A nanobody against thiamine-phosphate synthase, one mutation at a time

The target is thiamine-phosphate synthase: MREKLNLSLYLVTDRTNVADEEKFLTKIEEAIKGGVTLVQLREKNISTKEYIDLAKKVKIICDQFDVPLLIDDRIDVCLASDCAGVHLGDEDMEIKDARRILGDDYIIGATAKSVDRAIQCEKEGADYLGVGAIYPTKTHVKTKITSVDTLRDINNSISIKTVAIGGLNEDNMDVLKSSGASGIAVVRALMNDDNPQEKAHRLLEKSKQILELR

The starting binder is a nanobody of 123 residues: QLQLVESGGGLVQPGGSLRLSCEASGFTFSDYSSGWYRQAPGKQRELVAFINKRGRLTYADSVKGRFTISRDNAKNTVYLQMNSLRPEDTAIYYCAKPGEIESGGYRYRDMYWGKGTPVTVSS

Computed backbone of the complex, before any changes:
Amino acid sequence: MREKLNLSLYLVTDRTNVADEEKFLTKIEEAIKGGVTLVQLREKNISTKEYIDLAKKVKIICDQFDVPLLIDDRIDVCLASDCAGVHLGDEDMEIKDARRILGDDYIIGATAKSVDRAIQCEKEGADYLGVGAIYPTKTHVKTKITSVDTLRDINNSISIKTVAIGGLNEDNMDVLKSSGASGIAVVRALMNDDNPQEKAHRLLEKSKQILELR
Amino acid sequence: QLQLVESGGGLVQPGGSLRLSCEASGFTFSDYSSGWYRQAPGKQRELVAFINKRGRLTYADSVKGRFTISRDNAKNTVYLQMNSLRPEDTAIYYCAKPGEIESGGYRYRDMYWGKGTPVTVSS
């Protein structure tokens, strides 16, 4: 049975401006204590063995707080570290292939930037969609900007949940009102903050207010 | 009303054994991860062992092979079997589960803690 998802505040990790592994893990734990409901471990330039080792360490933290941990891209890393599932971008494995490999017990998230792609992702077996970038972000400098109108159209066209991502912070997320999103995803708003516990609390409260979440 | 009640602590000689129990009321243990933490005087509270929602077990390195966590869903109880006890295992042992952001008065997600049960390993 797949875990039920709370998308209210979704942390996607980034080590770029974090001094060492101990501080990286501490930031994740503080963000979870502040209100993060879902974590994606995102690493692009490390060995498979290193990714699995890191995933196991992050998983211990997430498990203590009943927060699911997803792996960016790498289904093999997800299986080897016994994480909750994966998130797949446009150039990653096709969702239907990932579902066939993982079966029904794992979460599959996917990126969608158009209504047609969102419908395809749902049909192929995605459990949720990340829709963005809502604002310019340095995390994915080449990413296409996706309007809130497109996000709303996506939500009106599918039954699975969406999360808004890309340059979001407590000062600019009011635009998401009535969008239909079930939460927000952030990277640098938490990973670059000196007090991620308090920052996560403010982001969660704002997300719930703007999106009318329980 | 949520409650975690620990029992089974006490004084024991090095090499001895104790079994700690944590009975829950107001919630079902199998719906959450849960486990045992300990705090020695003047030290930070540390993880000892826990069971996640999918039943996977985690142990601190210092207790692997000596301690065993288990859960009895019919009794809504989590146990810690502690064997081959050492003086450095002396601490107050706490049962815990994750709290929810929206539950009663918590500003931050934190652990729900029992009151603790003291364990002393000494001659």

Residues are numbered sequentially along each chain, not by an antibody scheme. The site centres on the target's D63, Q64 and F65, at the end of a helix, and D66 in the loop that follows. Around them lie the target's I32 to V36, the acidic loop residues E3 and D82, and a helix bearing Q197, E198 and H201. The binder meets this surface with all three CDR loops and a little of its framework. All the structures and binding outcomes here are computed, and none has been measured.

Does N to Y at position 52, in CDR2, reduce the binder's affinity for the target? Yes, predicted affinity falls sharply. The asparagine lies against the target's D63 and hydrogen bonds to it, whereas the tyrosine variant cannot be placed on the target with any certainty. A large ring probably does not fit where a short amide reaches the aspartate. The starting design remains the running best.

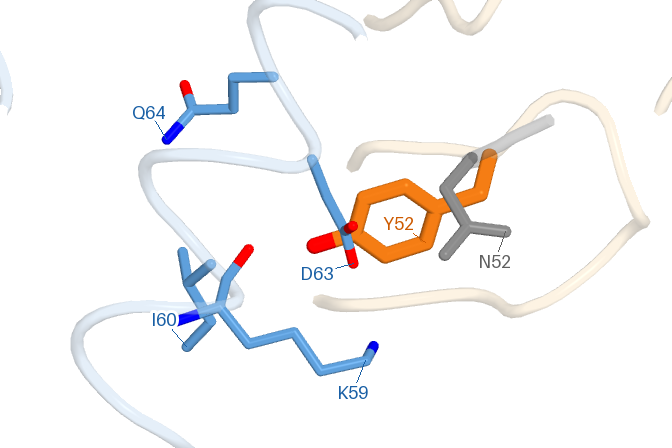
N to Y at position 52, with the variant laid onto the earlier pose, the old side chain in gray, the new one in orange, and target residues K59, I60, D63 and Q64 in blue. Only one of the repeated predictions is pictured each time, with dashes for its possible hydrogen bonds; a bond that most other predictions lack is treated as absent in the text.

In which direction does P to R at position 98, in CDR3, shift affinity? Downward; a large drop is predicted. Proline rests against the target's F65 and D66, and with arginine no reliable binding arrangement emerges. A positive charge near D66 may sound attractive, but the position seems to need proline's compact shape or its rigid backbone. Proline stays.

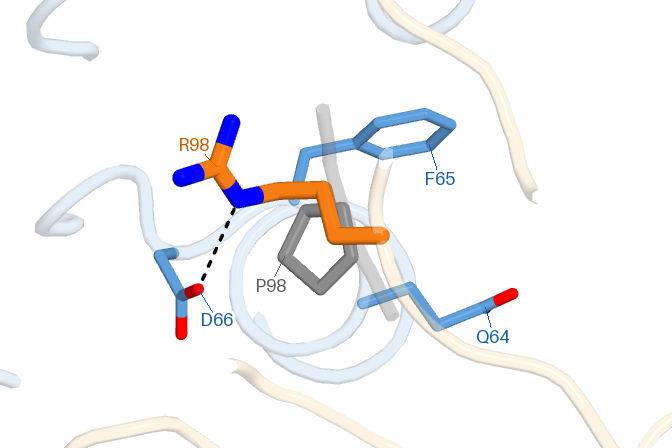
P to R at position 98, beside target residues Q64, F65 and D66.

Consider Y to R at position 106, in the binder's CDR3. Does it raise, lower or preserve binding? It raises predicted binding, and this variant becomes the running best. Neither side chain holds a lasting contact with the target, although the binder's neighbouring R107 gains a hydrogen bond to the target's H201. The loop may settle differently, or extra positive charge may suit the target's E198, but direct contacts do not explain the gain.

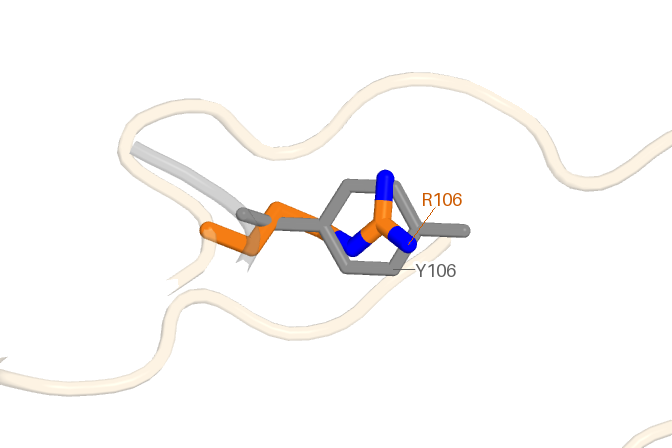
Y to R at position 106, with no target residue near enough to be drawn.

Is S to M at position 33, in CDR1, a recipe for a better binder, a worse one or an equivalent one? A worse one, by prediction. Serine hydrogen bonds to the backbone of the target's D63 and Q64, and to D66 through both its side chain and its backbone. Methionine merely leans on the target's Q64, F65 and D66. Elsewhere, the binder's K53 and R106 gain salt bridges while R54 and R107 lose theirs. Nonpolar bulk seems a poor exchange for a small hydroxyl among polar partners, so serine is kept.

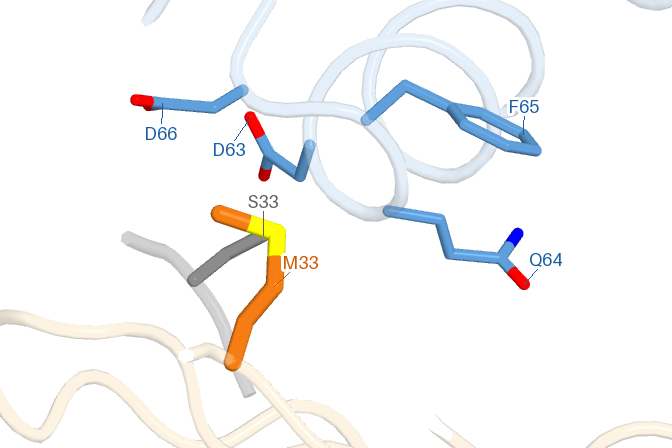
S to M at position 33, with target residues D63, Q64, F65 and D66.

How does K to R at position 53, in CDR2, change affinity? It is predicted to raise it, and the mutation joins R106 in the running best. Both side chains lie against the target's D66. The binder's P98 gains contact with that same aspartate, while R107 loses its hydrogen bond to the target's H201. Arginine's broad, flat charged end may sit better against the acidic loop, though the contacts give only a weak clue.

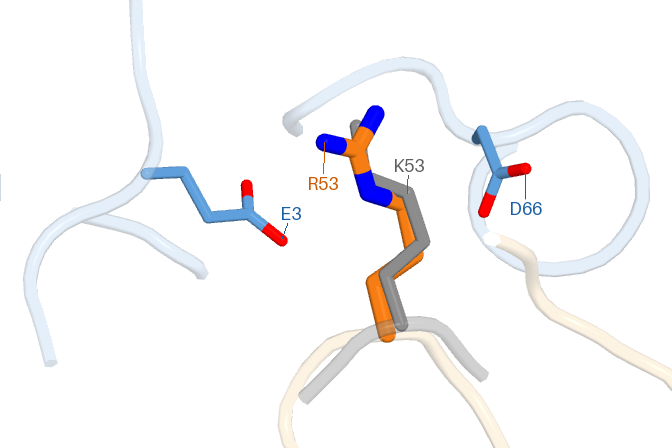
K to R at position 53, with target residues E3 and D66.

What is the verdict on I to V at position 101, in CDR3? Neutral, as modelled. Isoleucine only grazes the target's K33, G34, G35 and L204, and the shorter valine makes no lasting contact. The binder's R106 gains a salt bridge to the target's E198 and contact with H201, the binder's D110 pairs with the target's K33, and P98 slips off the target's Q64. Isoleucine apparently contributes little, and the running best is unchanged.

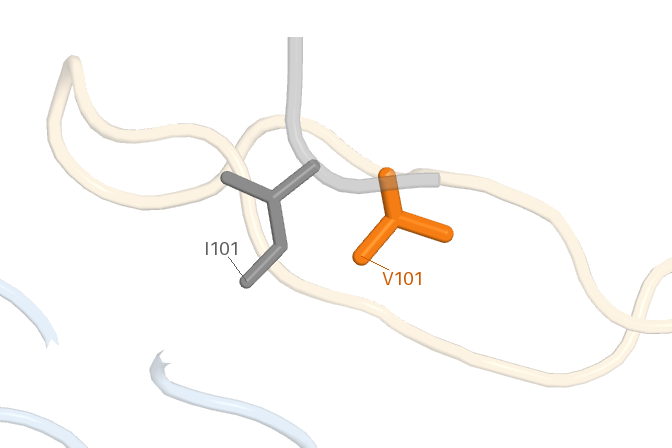
I to V at position 101, with the old binder laid onto the new pose and no target residue close enough to show.

Does R to P at position 109, in CDR3, reduce affinity? Yes, computed affinity decreases. Arginine hydrogen bonds to the backbone of the target's I32 and V36, touches I32, K33 and F65, and pairs backbone to backbone with K33. Proline keeps only a touch on K33. Despite new contacts from the binder's R53 and R106, its Y108 loses the target's Q197 and E198, and its M111 loses F65. Proline has neither a backbone NH to donate nor the length to reach F65, which may explain the loss. Arginine stays.

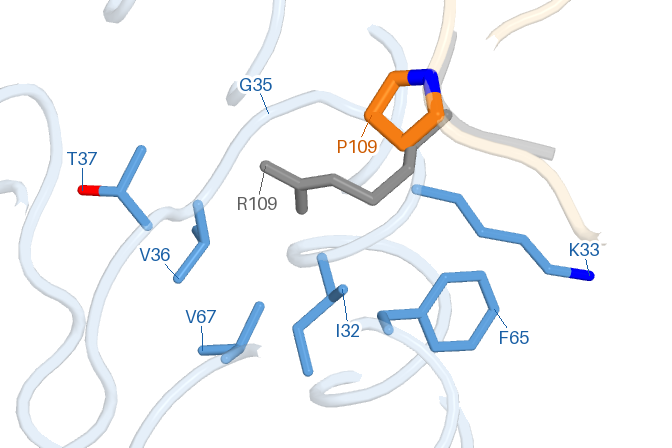
R to P at position 109, with target residues including I32, K33, V36 and F65.

Which way does R to P at position 107, in the same loop, move affinity? Neither way; it is expected to stay about the same. Arginine's salt bridge to the target's E198 disappears, but proline still rests on H201 and keeps the backbone hydrogen bond to it. The binder's Y108 and R109 also shed some contacts. Proline is probably tolerated here because that backbone bond can use a carbonyl, which it retains. The running best keeps R107.

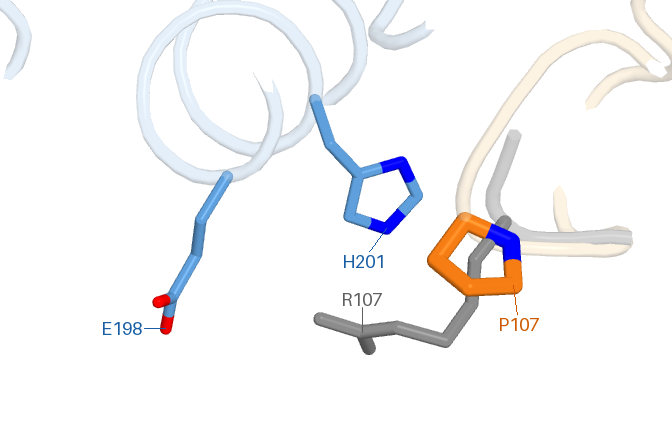
R to P at position 107, with target residues E198 and H201.

Consider P to S at position 98. Is binding raised, lowered or preserved? It is greatly lowered in the prediction. Proline sits against the target's Q64, F65 and D66, while serine only skims Q64 and F65. The binder's N52 also lets go of the target's D63, and R54 loses its hydrogen bond to the target's D82 backbone. New salt bridges from the binder's R53 and R106 do not compensate. Small size alone seems insufficient, and proline remains.

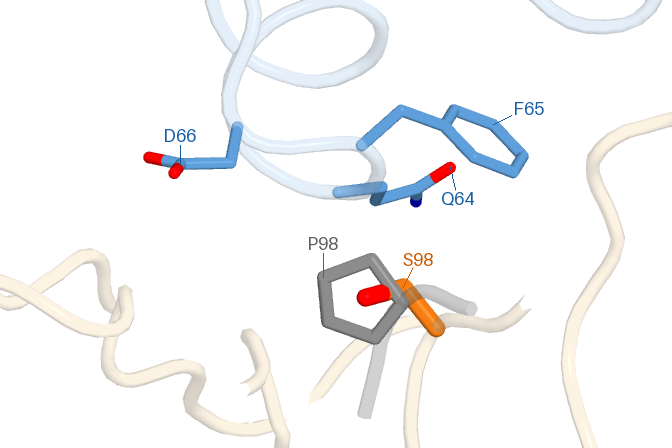
P to S at position 98, with target residues Q64, F65 and D66.

Does P to M at position 98 give a better, worse or equivalent binder? A far worse one, as computed. Of proline's partners on the target, methionine keeps only F65, and the whole binder shifts. Its S33 and N52 lose hydrogen bonds in the target's D63 to D66 stretch, and its R56 comes close to the target's K59, a like charge. The binder's R53 and R106 again gain salt bridges. The longer side chain probably pushes the polar contacts out of register, and the mutation is dropped.

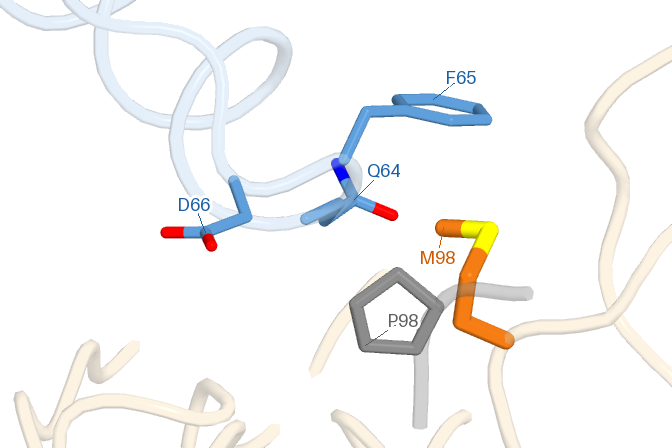
P to M at position 98, with target residues Q64, F65 and D66.

How does F to Y at position 50, in CDR2, change affinity? It lowers predicted affinity by a wide margin. Phenylalanine lies across the target's D63 and Q64. Tyrosine stays on D63 and adds a hydrogen bond to it, but no longer covers Q64. The hydroxyl may displace the ring or be costly to bury, though so modest a change in contacts hardly explains so large a loss. Phenylalanine stays.

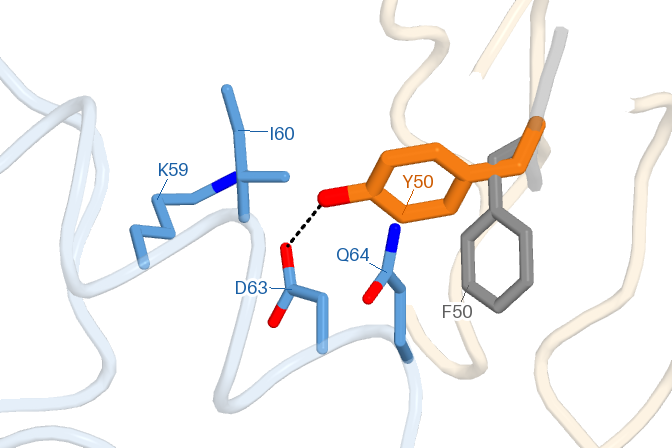
F to Y at position 50, with target residues K59, I60, D63 and Q64.

With the binder's R53 and R106 now in place, does N to Y at position 52 reduce affinity? Yes, modelled affinity falls steeply. As in the first round, asparagine's close, hydrogen-bonded contact with the target's D63 gives way to a variant with no dependable placement. The added arginines apparently cannot make up for a ring here, and the running best stands.

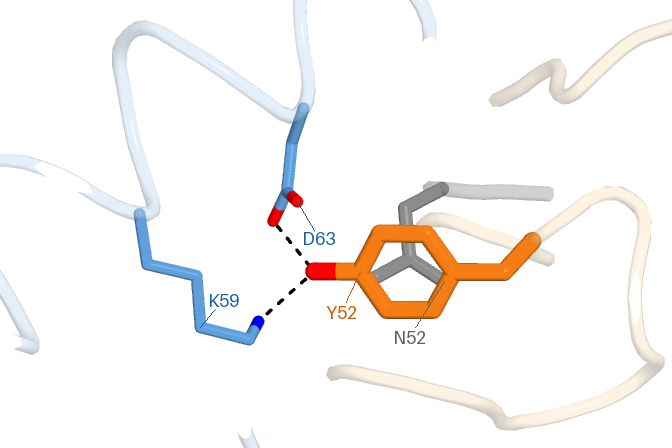
N to Y at position 52, with target residues K59 and D63.

Does M to L at position 111, in CDR3, reduce affinity? No, predicted affinity increases, and leucine enters the running best. Both residues contact the target's F65, but leucine is branched and less flexible, so it may settle against the ring at a lower cost. The binder's R106 engages the target's E198 and H201, its D110 forms a salt bridge with the target's K33, and its P98 leaves Q64. Those same changes accompany valine at position 101 without benefit, so leucine's own fit seems the likelier cause.

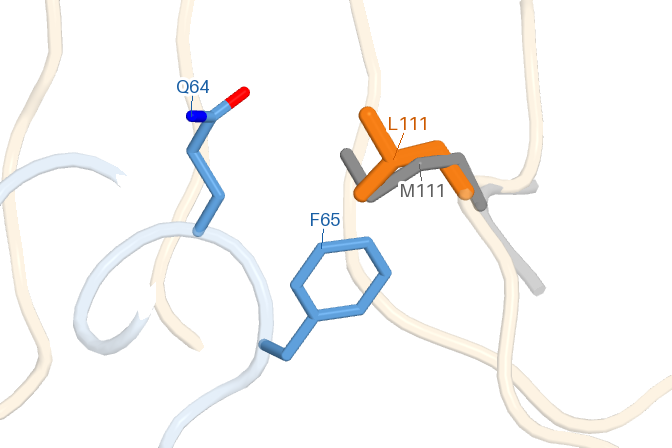
M to L at position 111, with target residues Q64 and F65.

In which direction does P to V at position 98 shift affinity? Downward, and the expected drop is large. Valine keeps proline's contact with the target's F65 but not with D66. The binder's S33 loses its hydrogen bonds to the target's D63 and D66, and R56 approaches the target's positively charged K59. Since valine is close to proline in size, the ring's shape and backbone constraint probably matter more than volume. Proline is retained.

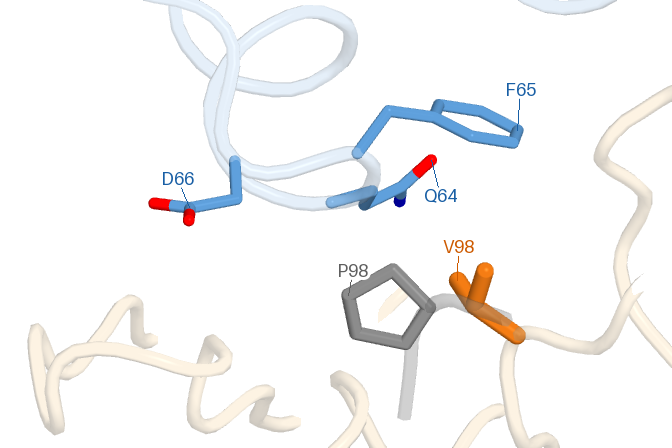
P to V at position 98, with target residues Q64, F65 and D66.

Consider R to G at position 53. Does it raise, lower or preserve binding? It lowers computed binding severely. Glycine makes a backbone hydrogen bond to the target's D66 but has no side chain to lay against it. The binder also loses the salt bridge from R54 to the target's D82, and the contacts of T58 and P98 with the target's I60 and D66, respectively. Removing the long, positive side chain and loosening the backbone may unsettle CDR2 as a whole. Arginine stays.

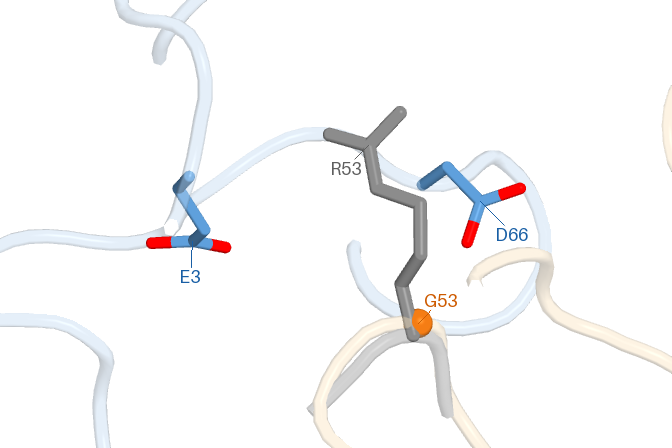
R to G at position 53, with target residues E3 and D66.

Is the binder better, worse or equivalent after T to Y at position 58, in CDR2? Equivalent, by prediction. Both residues touch the target's I60, and the binder's R54 gains a salt bridge to the target's E3. This position seems to have room for a ring without profiting from it, so the running best keeps threonine.

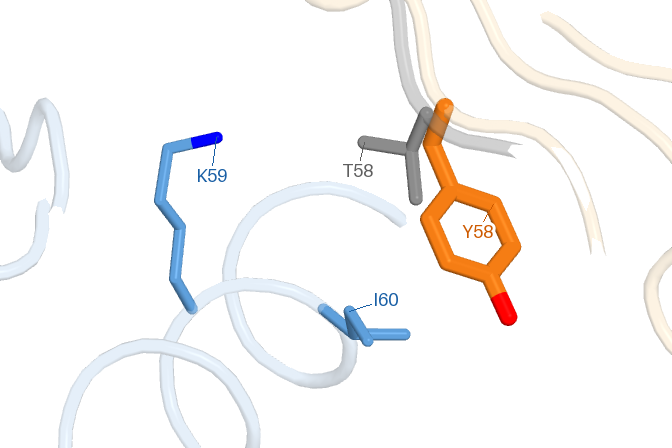
T to Y at position 58, with target residues K59 and I60.

How does R to K at position 109 change affinity? It is expected to leave it about the same. Lysine gives up arginine's hydrogen bonds to the backbone of the target's I32 and V36, but keeps the backbone pairing with K33 and still lies along K33 and F65. The binder's Y108 adds contact with the target's G34. Set beside the proline result, this suggests that the backbone bond and a long side chain matter more than arginine's tip. The running best is unchanged.

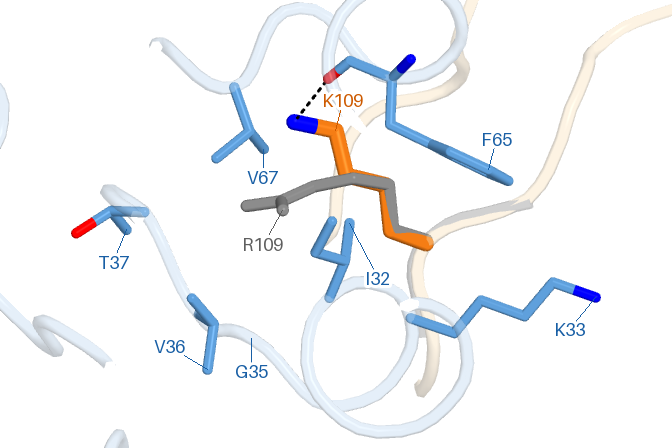
R to K at position 109, with target residues including I32, K33, V36 and F65.

And the verdict on P to L at position 98? Strongly detrimental to predicted binding. Leucine touches the target's F65 but loses D66, while the binder's S33 and N52 lose hydrogen bonds in the target's D63 to D66 stretch. Fresh contacts from the binder's R106, Y108 and D110 do not repair the damage. Once more, replacing proline appears to disturb the neighbouring loops, and the mutation is not kept.

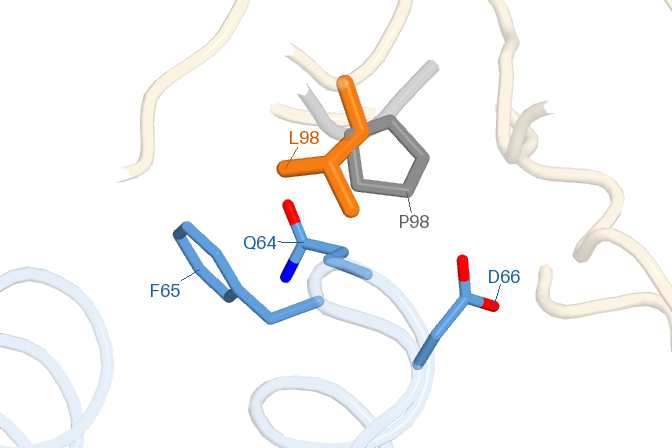
P to L at position 98, with target residues Q64, F65 and D66.

The best design overall carries Y to R at position 106, K to R at position 53 and M to L at position 111. It is predicted to bind far better than the start, and its interface is modelled with confidence.

Its sequence is: QLQLVESGGGLVQPGGSLRLSCEASGFTFSDYSSGWYRQAPGKQRELVAFINRRGRLTYADSVKGRFTISRDNAKNTVYLQMNSLRPEDTAIYYCAKPGEIESGGRRYRDLYWGKGTPVTVSS

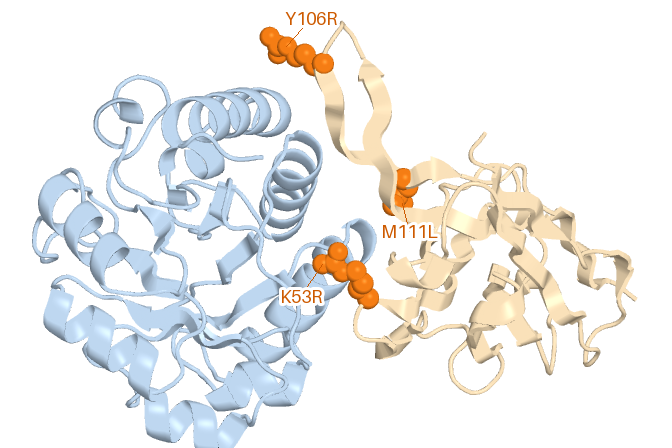
The whole final complex, with the target in pale blue, the binder in pale orange and the side chains that differ from the start as orange spheres.

So what does this target want from a binder? The predictions favor a close fit around its D63 to D66 stretch. On the binder, that means small hydrogen-bonding residues, S33 and N52, an unadorned aromatic ring at F50, and proline at 98, where every replacement tried fares far worse. They favor arginine at 53 against the target's D66 and leucine at 111 against its F65. Position 109 does well with arginine or lysine, either of which reaches the target's F65 and pairs with its K33 backbone. Arginine is preferred to tyrosine at 106, near the target's E198, while positions 58, 101 and 107 each tolerate the mutation tried.

The predictions argue against bulk at binder positions 33 and 52, a hydroxyl on the ring at 50, glycine at 53 and proline at 109. Above all, they favor keeping the central hydrogen bonds and packing intact, because extra salt bridges elsewhere do not appear to repay their loss.